How does an antibody hold a helical surface where greasy side chains lie among charged ones? Covering leucines and aromatic rings releases ordered water, but covering a charge is costly unless it finds a partner. That is the problem posed by this site on a segment of Cullin-associated NEDD8-dissociated protein 1.

Target sequence: MASVSYQIANLLEKMTSTDKDFRFMATNDLMSELQKDNIKLDDDSERKVVKMLLKLLEDKNGEVQNLAVKWYTYI

Starting antibody Fv: VH: EVQLVESGGGLVQPGGSLRLSCAASGFTVRDYPIHWVRQAPGKGLEWVGLIRAVIGNIIYDPKFQDRATISADNSKNTAYLQMNSLRAEDTAVYYCARISLFGLAYWGQGTLVTVSS VL: DIQMTQSPSSLSASVGDRVTITCRASRDISKYLNWYQQKPGKAPKVLIYYASKLQEGVPSRFSGSGSGTDYTLTISSLQPEDFATYYCLQIYSAPPTFGQGTKVEIK

Co-folded model of the target and the binder:
């Protein structure tokens, strides 16, 4: 039930929130989740993560935008 | 499916220039970092540089910075590596790659550049 | 630049042997390290990403471990198809840097 894909999907959904603080927190939580040793990202999940980070590079909030740039440069 | 195909290699004289192409399919070059890596005959892998087209970020290994130019043409879904002032030690197979922390890395087949009188 | 020191530079081993290859970074790279296999005349192929995560389709006899500055690739039981040169790559900070490679030969 709490599969990696499900957890990633939940965080990706929160990254689309209308609330900038939720977008910021969800982005950090996703990156923290992806750094765990037992997490394996399949092709589909990686594509979704990249697509969401690309969307946040154009975020209206500067802090969310800067965070997205930071994480995009580590991928 | 993701593919990268390098082209533009060949024989060039010392002091000359070459532009290598990295044609991508199955993904958009703008969206992913594209790396250039080379390998001299019998030697190890050497990173040359990368482009993150979406944010205009281009990074070179310092040893190439004054004579390499990396670019992308999003309409052709292609990245480029221009090398100038070529020397014999630049003889190598040049690869482009989509390298990702989060999983799959995709490499082209490589294109051979030979710098010889 | 972060220097990656890979050892050994080469080794000879028999089918069935346990093979261990190490990479040491000149400073902490926080597991931002990939392992590649390259056979003669072919492009490199990723085996392990983020220090320990096995790439899809890679046999389970390959494993990676490590943290900080010290990282290890292990082949638990060497097979004939594992003859290749192995490279680590740090992607923690620019410029990304490869280890010098480890050539694995049959005894």
């Amino acid at each position: 039930m709490a599969s990696v894909s499900y957890q990633i999907a939940n965080l990706l959904e929160k990254m689309t929130s209308t609330d900038k603080d939720f977008r910021f927190m969800a982005t950090n939580d996703l990156m923290s989740e992806l750094q765990k040793d037992n997490i394996k990202l399949d092709d589909d999940s990686e594509r979704k993560v990249v697509k969401m980070l690309l969307k946040l590079l154009e975020d209206k909030n500067g802090e969310v935008q800067n965070l997205a740039v930071k994480w995009y440069t580590y991928i | 499916e993701v593919q990268l195909v390098e082209s533009g290699g060949g024989l060039v004289q010392p002091g000359g220039s070459l532009r290598l192409s990295c044609a991508a399919s199955g993904f958009t070059v703008r969206d992913y970092p594209i790396h250039w890596v080379r390998q001299a005959p019998g030697k190890g892998l050497e990173w040359v540089g990368l482009i993150r087209a979406v944010i205009g970020n281009i990074i070179y290994d310092p040893k190439f910075q004054d004579r390499a130019t990396i670019s992308a043409d999003n309409s052709k879904n292609t990245a480029y590596l221009q090398m100038n002032s070529l020397r014999a030690e630049d003889t190598a197979v040049y690869y482009c790659a989509r390298i990702s922390l989060f999983g799959l890395a995709y490499w082209g087949q490589g294109t051979l550049v030979t710098v010889s009188s | 630049d972060i220097q990656m020191t890979q050892s050994p530079s080469s080794l000879s081993a028999s089918v069935g042997d346990r093979v261990t290859i190490t990479c040491r970074a000149s400073r902490d790279i926080s597991k931002y390290l990939n392992w590649y296999q390259q056979k003669p005349g072919k492009a490199p192929k990723v085996l392990i990403y983020y220090a320990s995560k096995l790439q899809e389709g890679v046999p389970s006899r390959f494993s990676g471990s490590g943290s900080g500055t010290d990282y290890t690739l292990t082949i638990s039981s060497l097979q004939p198809e594992d003859f290749a040169t192995y490279y680590c790559l740090q992607i923690y900070s620019a410029p990304p840097t490869f280890g010098q490679g480890t050539k694995v030969e049959i005894k």

Residues are numbered sequentially along each chain, and heavy and light denote the antibody's chains. Every structure and every shift in binding described here is computed, with no measurement to confirm it.

## Design 1: heavy 33

What does heavy Pro33Leu do in CDR-H1? It ranks lower than the starting design and is dropped. The proline rests against target Ile75, whereas the leucine version cannot be placed reliably on the target. Proline's compact ring may both fit the space and steady the loop.

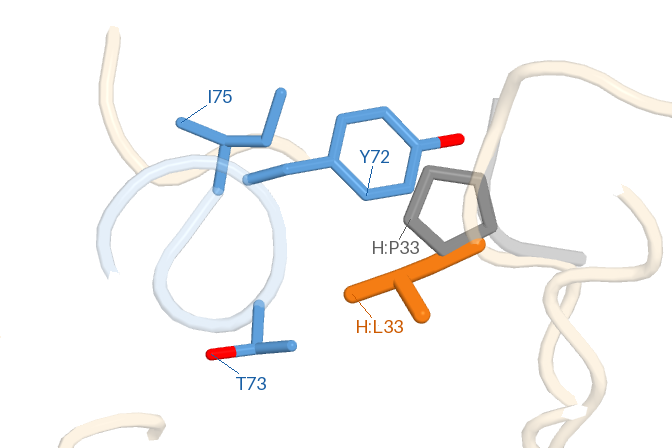
Heavy Pro33Leu overlaid on the earlier pose, with the old side chain gray, the new one orange, and target Tyr72, Thr73 and Ile75 blue. The close-ups each come from a single predicted structure, whose polar contacts are dashed; the text goes by what most predictions agree on, which may be fewer bonds.

## Design 2: heavy 32

How does the neighboring heavy Tyr32Asp fare? Predicted affinity is lower, so the starting design stays. Tyrosine covers target Val50, and aspartate yields no dependable model of the complex. A short, charged side chain is probably a poor partner for that nonpolar spot.

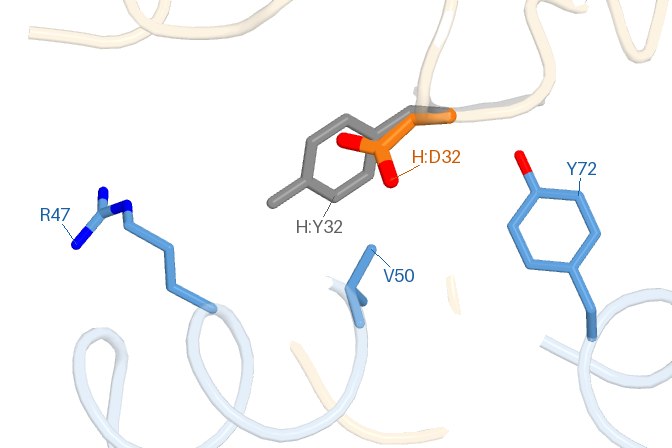
Heavy Tyr32Asp overlaid on the earlier pose, near target Arg47, Val50 and Tyr72.

## Design 3: CDR-H3 and the light framework

What happens when heavy Arg98Ser/Phe102Tyr in CDR-H3 joins light Tyr49Phe in the framework? The calculation disfavors the set, and it is discarded. Heavy Phe102 had nestled among target Leu34, Leu41 and Ile75, while the other two residues only grazed the target. A hydroxyl may be unwelcome in that greasy cluster, but the new binding geometry is uncertain and no substitution can be singled out.

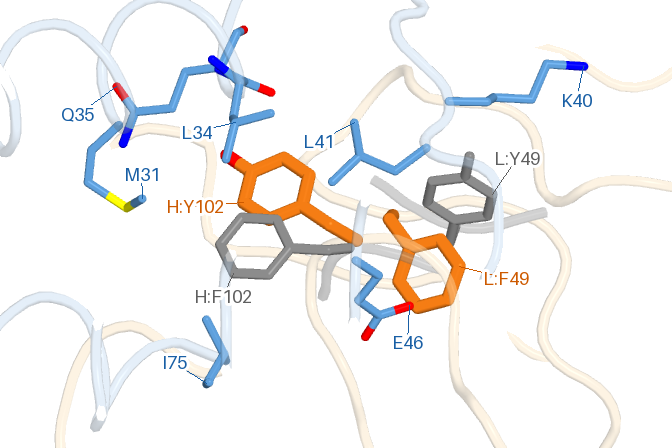
Heavy Phe102Tyr and light Tyr49Phe, with target residues including Leu34, Lys40, Leu41 and Ile75.

## Design 4: heavy 52

What comes of removing a CDR-H2 charge with heavy Arg52Met? Predicted affinity is higher, making this the best design so far. Methionine gives up arginine's hydrogen bond to the backbone of target Thr73 but still lies against target Tyr72 and Thr73. Elsewhere, heavy Tyr32 meets target Ile75, heavy Pro33 meets target Tyr72, and heavy Ser100 hydrogen-bonds to the backbone of target Tyr74. A flexible, neutral chain may preserve the packing without the cost of partly burying a charge.

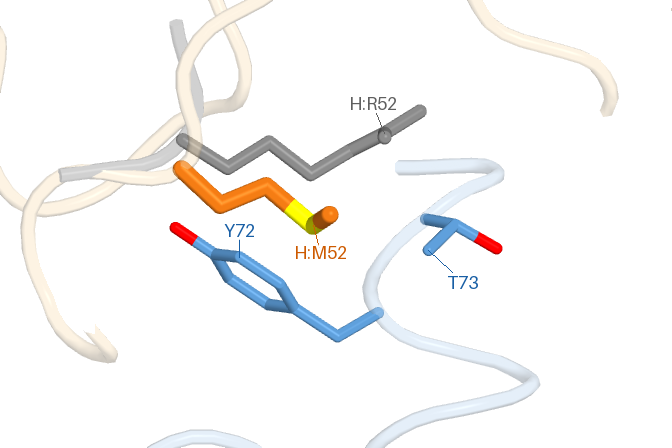
Heavy Arg52Met beside target Tyr72 and Thr73.

## Design 5: three smaller side chains

How does heavy Ile99Val/Tyr106Val in CDR-H3 fare alongside the framework substitution light Tyr49Leu? It ranks far lower than design 4, which is retained. The original residues only brush the target: heavy Ile99 at target Tyr74 and Ile75, heavy Tyr106 at target Asp43, and light Tyr49 at target Lys40. No trustworthy complex emerges, and such faint contacts do not explain so large a drop.

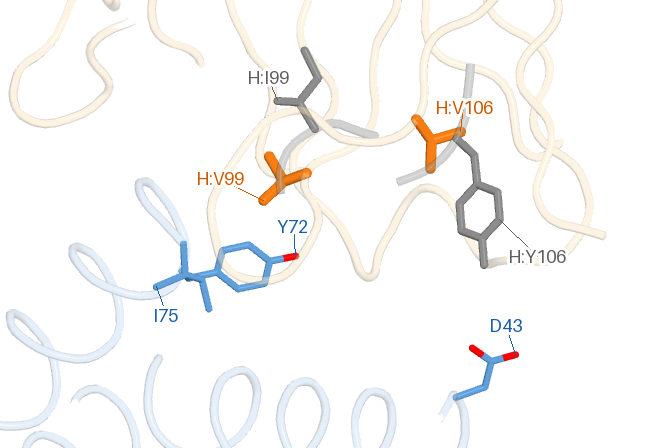
Heavy Ile99Val/Tyr106Val with target Asp43, Tyr72 and Ile75.

## Design 6: three larger side chains

What about heavy Val54Leu/Leu101Phe, in CDR-H2 and CDR-H3, with light Ser52Arg in CDR-L2? The calculation strongly disfavors it, and none of it is kept. Heavy Phe101 adds contact with target Trp71, and light Arg52 forms a salt bridge with target Asp37. However, heavy residue 54 loses target Leu57 and Tyr72, and heavy Tyr32 and Ser100 lose hydrogen bonds. These losses may outweigh the gains, though the responsible substitution is unknown.

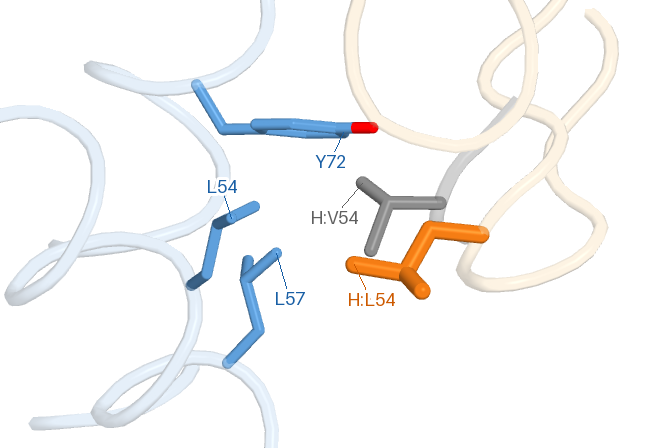
Heavy Val54Leu facing target Leu54, Leu57 and Tyr72.

## Design 7: CDR-H3 and CDR-L1

Where does heavy Arg98Lys/Tyr106Val with light Tyr32Phe land? It ranks lower, leaving design 4 in place. Heavy Arg98 had a salt bridge with target Glu46, but neither new heavy residue keeps a lasting contact. The light-chain ring shifts from target Tyr74 to Trp71. Lysine's shorter reach may matter, although this design does not isolate it.

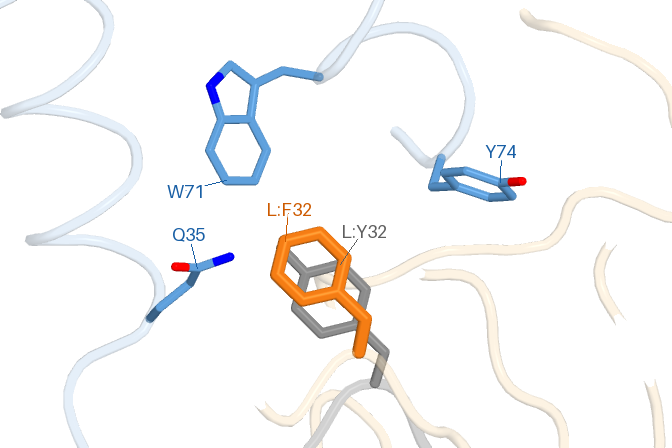
Light Tyr32Phe among target Gln35, Trp71 and Tyr74.

## Design 8: heavy 99

What does moving a methyl branch in CDR-H3, through heavy Ile99Leu, do? Predicted affinity is lower, so the design is set aside. Both isomers merely skim the target. Around them, target Tyr74 loses contact with heavy Ser100, heavy Phe102 and light Tyr32 while gaining heavy His35, which suggests an indirect effect through loop shape.

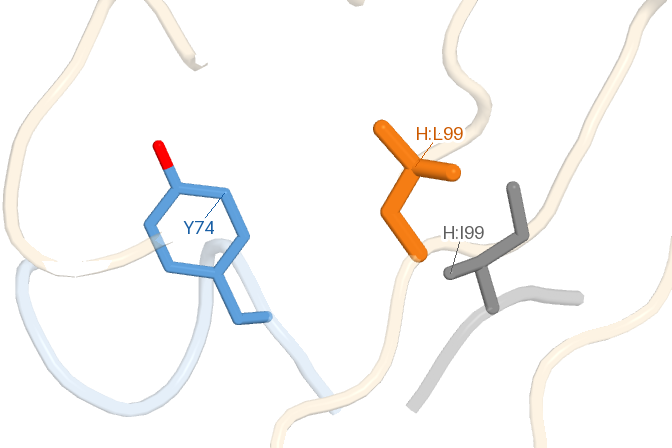
Heavy Ile99Leu near target Tyr74.

## Design 9: heavy 52 again

How does heavy Met52Leu, a swap between nonpolar residues in CDR-H2, compare? It ranks far lower, and methionine stays. Methionine lies along target Tyr72 and Thr73, while leucine leaves the docking unresolved. Taken with design 4, this suggests that the position suits a slender, unbranched chain, preferably uncharged.

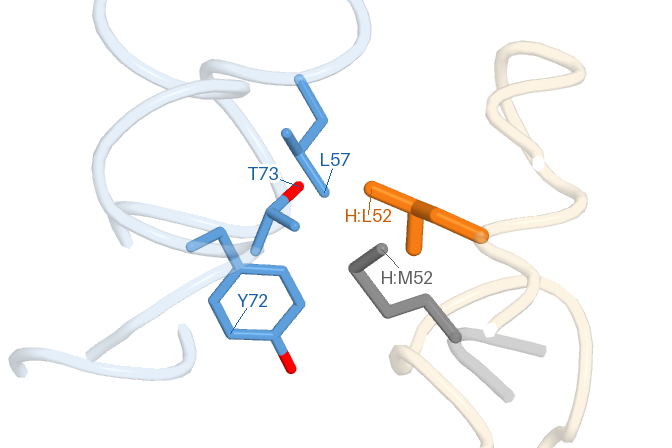
Heavy Met52Leu with target Leu57, Tyr72 and Thr73.

## Design 10: heavy 104

What follows from adding a CDR-H3 charge with heavy Leu104Arg? Predicted affinity is about the same, and design 4 remains the best design so far. Leucine hardly reaches target Asp43 and Glu46, whereas arginine forms salt bridges with both. The cost of stripping water from these charges may cancel their attraction.

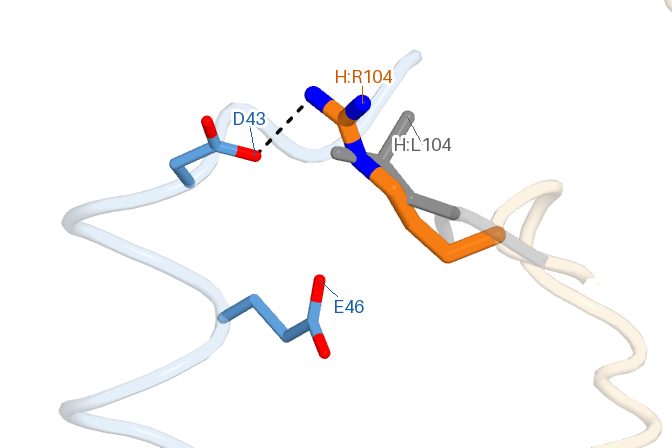
Heavy Leu104Arg beside target Asp43 and Glu46.

## Design 11: heavy 54

And an arginine in CDR-H2, heavy Val54Arg? The ranking is essentially unchanged, so valine is kept. Arginine still touches target Leu54 but trades contact with target Leu57 and Tyr72 for a salt bridge to target Glu58. The exchange appears roughly even.

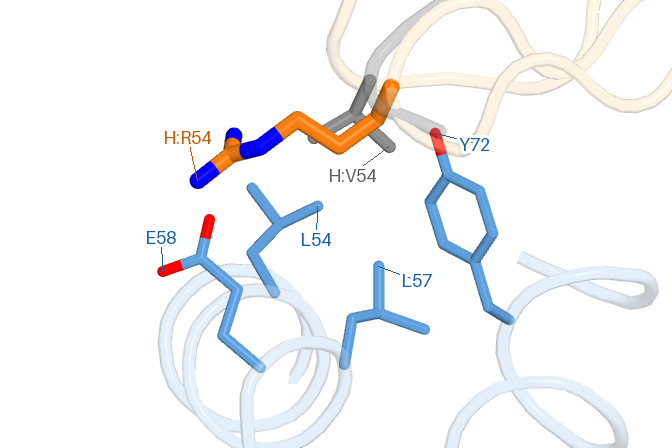
Heavy Val54Arg with target Leu54, Leu57, Glu58 and Tyr72.

## Design 12: light 53

What is the effect of light Lys53Tyr in CDR-L2? Predicted affinity is far lower, and lysine is retained. Its ammonium group hydrogen-bonds to the backbone of target Leu34, Lys36 and Ile39, where a helix gives way to a loop. The tyrosine version finds no convincing placement, plausibly because one hydroxyl cannot satisfy several carbonyl oxygens at once.

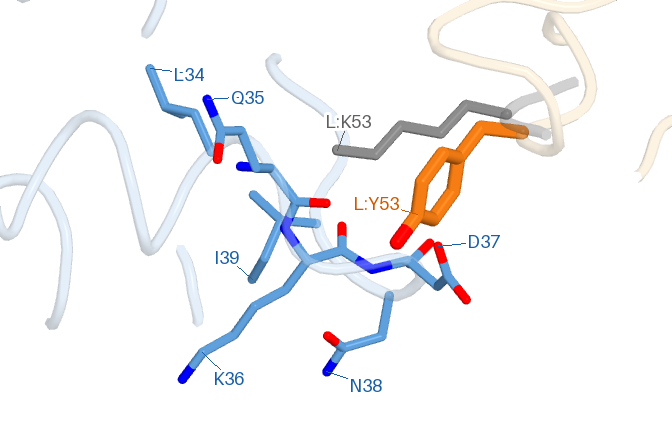
Light Lys53Tyr overlaid on the earlier pose, beside target Leu34 through Ile39.

## Design 13: light 55

How does light Gln55Tyr, further along CDR-L2, turn out? It is disfavored by the calculation and dropped. Neither side chain stays in touch with the target, so the contacts leave this result unexplained.

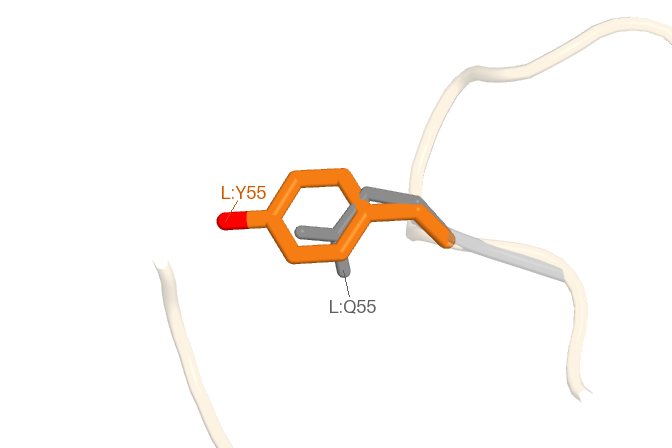
Light Gln55Tyr, with no target residue close enough to draw.

## Design 14: light 92

What does light Tyr92Glu do in CDR-L3? It ranks higher than design 4 and becomes the best design so far. The backbone hydrogen bond from this position to target Tyr74 disappears, and glutamate makes no persistent contact. Heavy His35 now engages target Tyr74 and the backbone of target Thr73, and heavy Met52 reaches target Val69, while some other contacts are lost. The benefit may be indirect, but the same heavy His35 contacts arose in designs 6 and 8, so they cannot alone explain it.

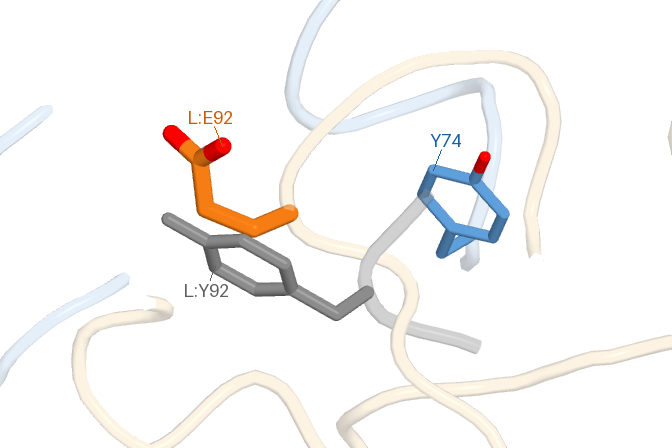
Light Tyr92Glu near target Tyr74.

## Design 15: CDR-H2 and CDR-H3

How does heavy Asn57Arg/Ile99Leu/Leu104Arg fare? It ranks far lower than design 14 and is not carried forward. Heavy residue 57 only grazes target Val69 either way, and heavy residue 99 loses its packing against target Tyr74. Heavy residue 104 exchanges contact with target Glu46 and Ile75 for a salt bridge to target Asp43. Lost packing may contribute, but the three effects cannot be separated.

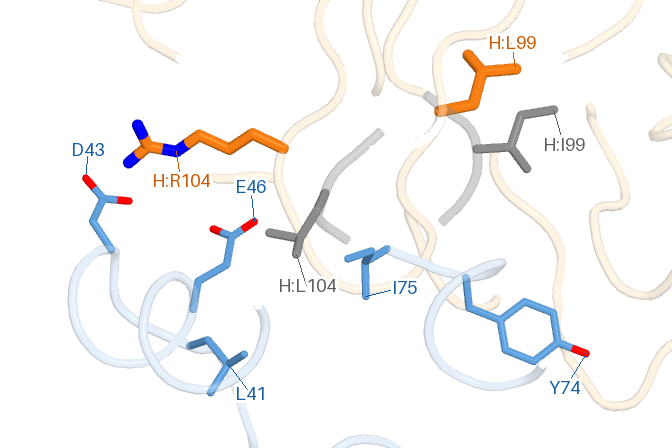
Heavy Ile99Leu/Leu104Arg with target Leu41, Asp43, Glu46, Tyr74 and Ile75.

## Design 16: within CDR-H3

What about heavy Ile99Leu/Leu104Arg/Ala105Asp? The calculation favors it over design 14, and all three substitutions are kept. Heavy Leu99 again loosens contact with target Tyr74, but heavy Arg104 now bridges both target Asp43 and Glu46 and leans on target Leu41, which heavy Phe102 also reaches.

Heavy residue 105 has no stable target contact before or after, though aspartate might help orient the neighboring arginine. That remains an inference, because this design differs from design 15 at both heavy 57 and heavy 105.

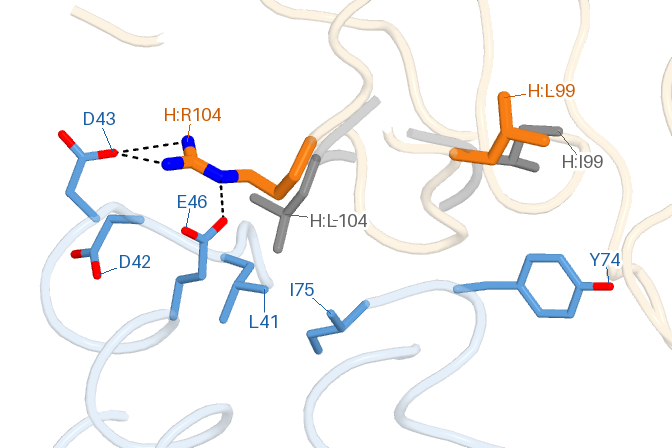
Heavy Ile99Leu/Leu104Arg with target Leu41, Asp42, Asp43, Glu46, Tyr74 and Ile75.

## Design 17: light 91

What results from light Ile91Glu in CDR-L3? Predicted affinity is far lower than for design 16, so isoleucine stays. It presses against target Tyr74, and with glutamate the complex cannot be modelled with confidence. Unlike light 92 next door, this position probably needs a nonpolar surface to meet the ring.

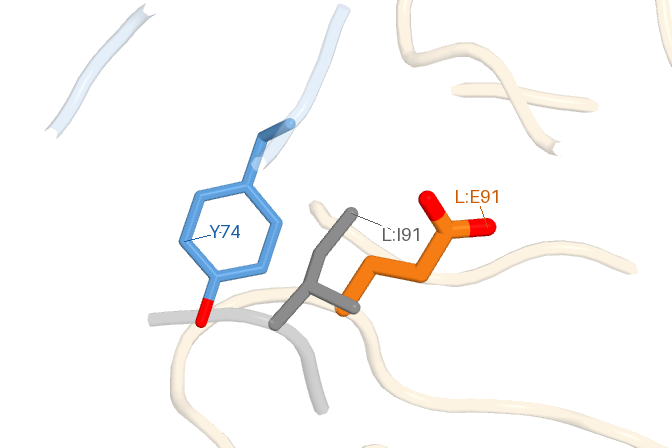
Light Ile91Glu beside target Tyr74.

## What the predictions favor

Design 16 is the best overall and ranks far higher than the start, with a confidently predicted interface. It carries heavy Arg52Met/Ile99Leu/Leu104Arg/Ala105Asp and light Tyr92Glu.

Final sequence: VH: EVQLVESGGGLVQPGGSLRLSCAASGFTVRDYPIHWVRQAPGKGLEWVGLIMAVIGNIIYDPKFQDRATISADNSKNTAYLQMNSLRAEDTAVYYCARLSLFGRDYWGQGTLVTVSS VL: DIQMTQSPSSLSASVGDRVTITCRASRDISKYLNWYQQKPGKAPKVLIYYASKLQEGVPSRFSGSGSGTDYTLTISSLQPEDFATYYCLQIESAPPTFGQGTKVEIK

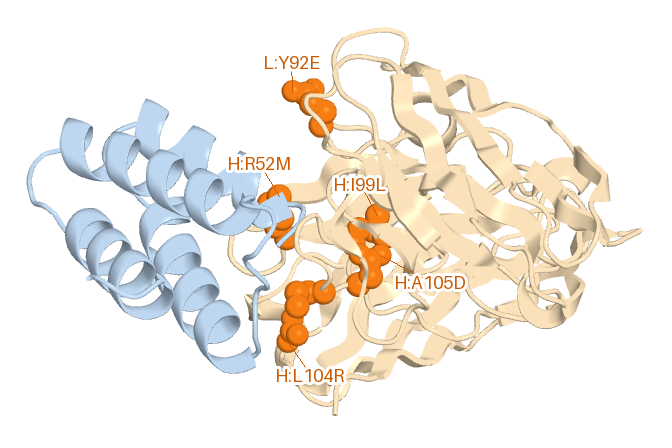
The final complex, with the target pale blue, the antibody pale orange, and side chains that differ from the start as orange spheres.

The predictions favor closely fitted, largely nonpolar side chains around target Trp71 through Ile75. These include compact heavy Pro33, unbranched heavy Met52, aromatic heavy Tyr32 and aliphatic light Ile91. Heavy Phe102 extends this core to target Met31, Leu34 and Leu41, while heavy Val54 and Ile55 cover target Leu54 and Leu57.

Around the core, they favor positive groups with well-placed partners: light Lys53 against the target backbone, and heavy Arg98 and Arg104 at the acidic patch of target Asp43 and Glu46. Heavy Arg104 is favored only in the company of heavy Leu99 and Asp105, and a new salt bridge alone need not raise predicted affinity. Light 92 prefers glutamate to tyrosine, for unclear reasons.

The predictions argue against acids at heavy 32 or light 91, leucine at heavy 33 or 52, and tyrosine at light 53 or 55. They also caution against treating residues with little target contact as free to change.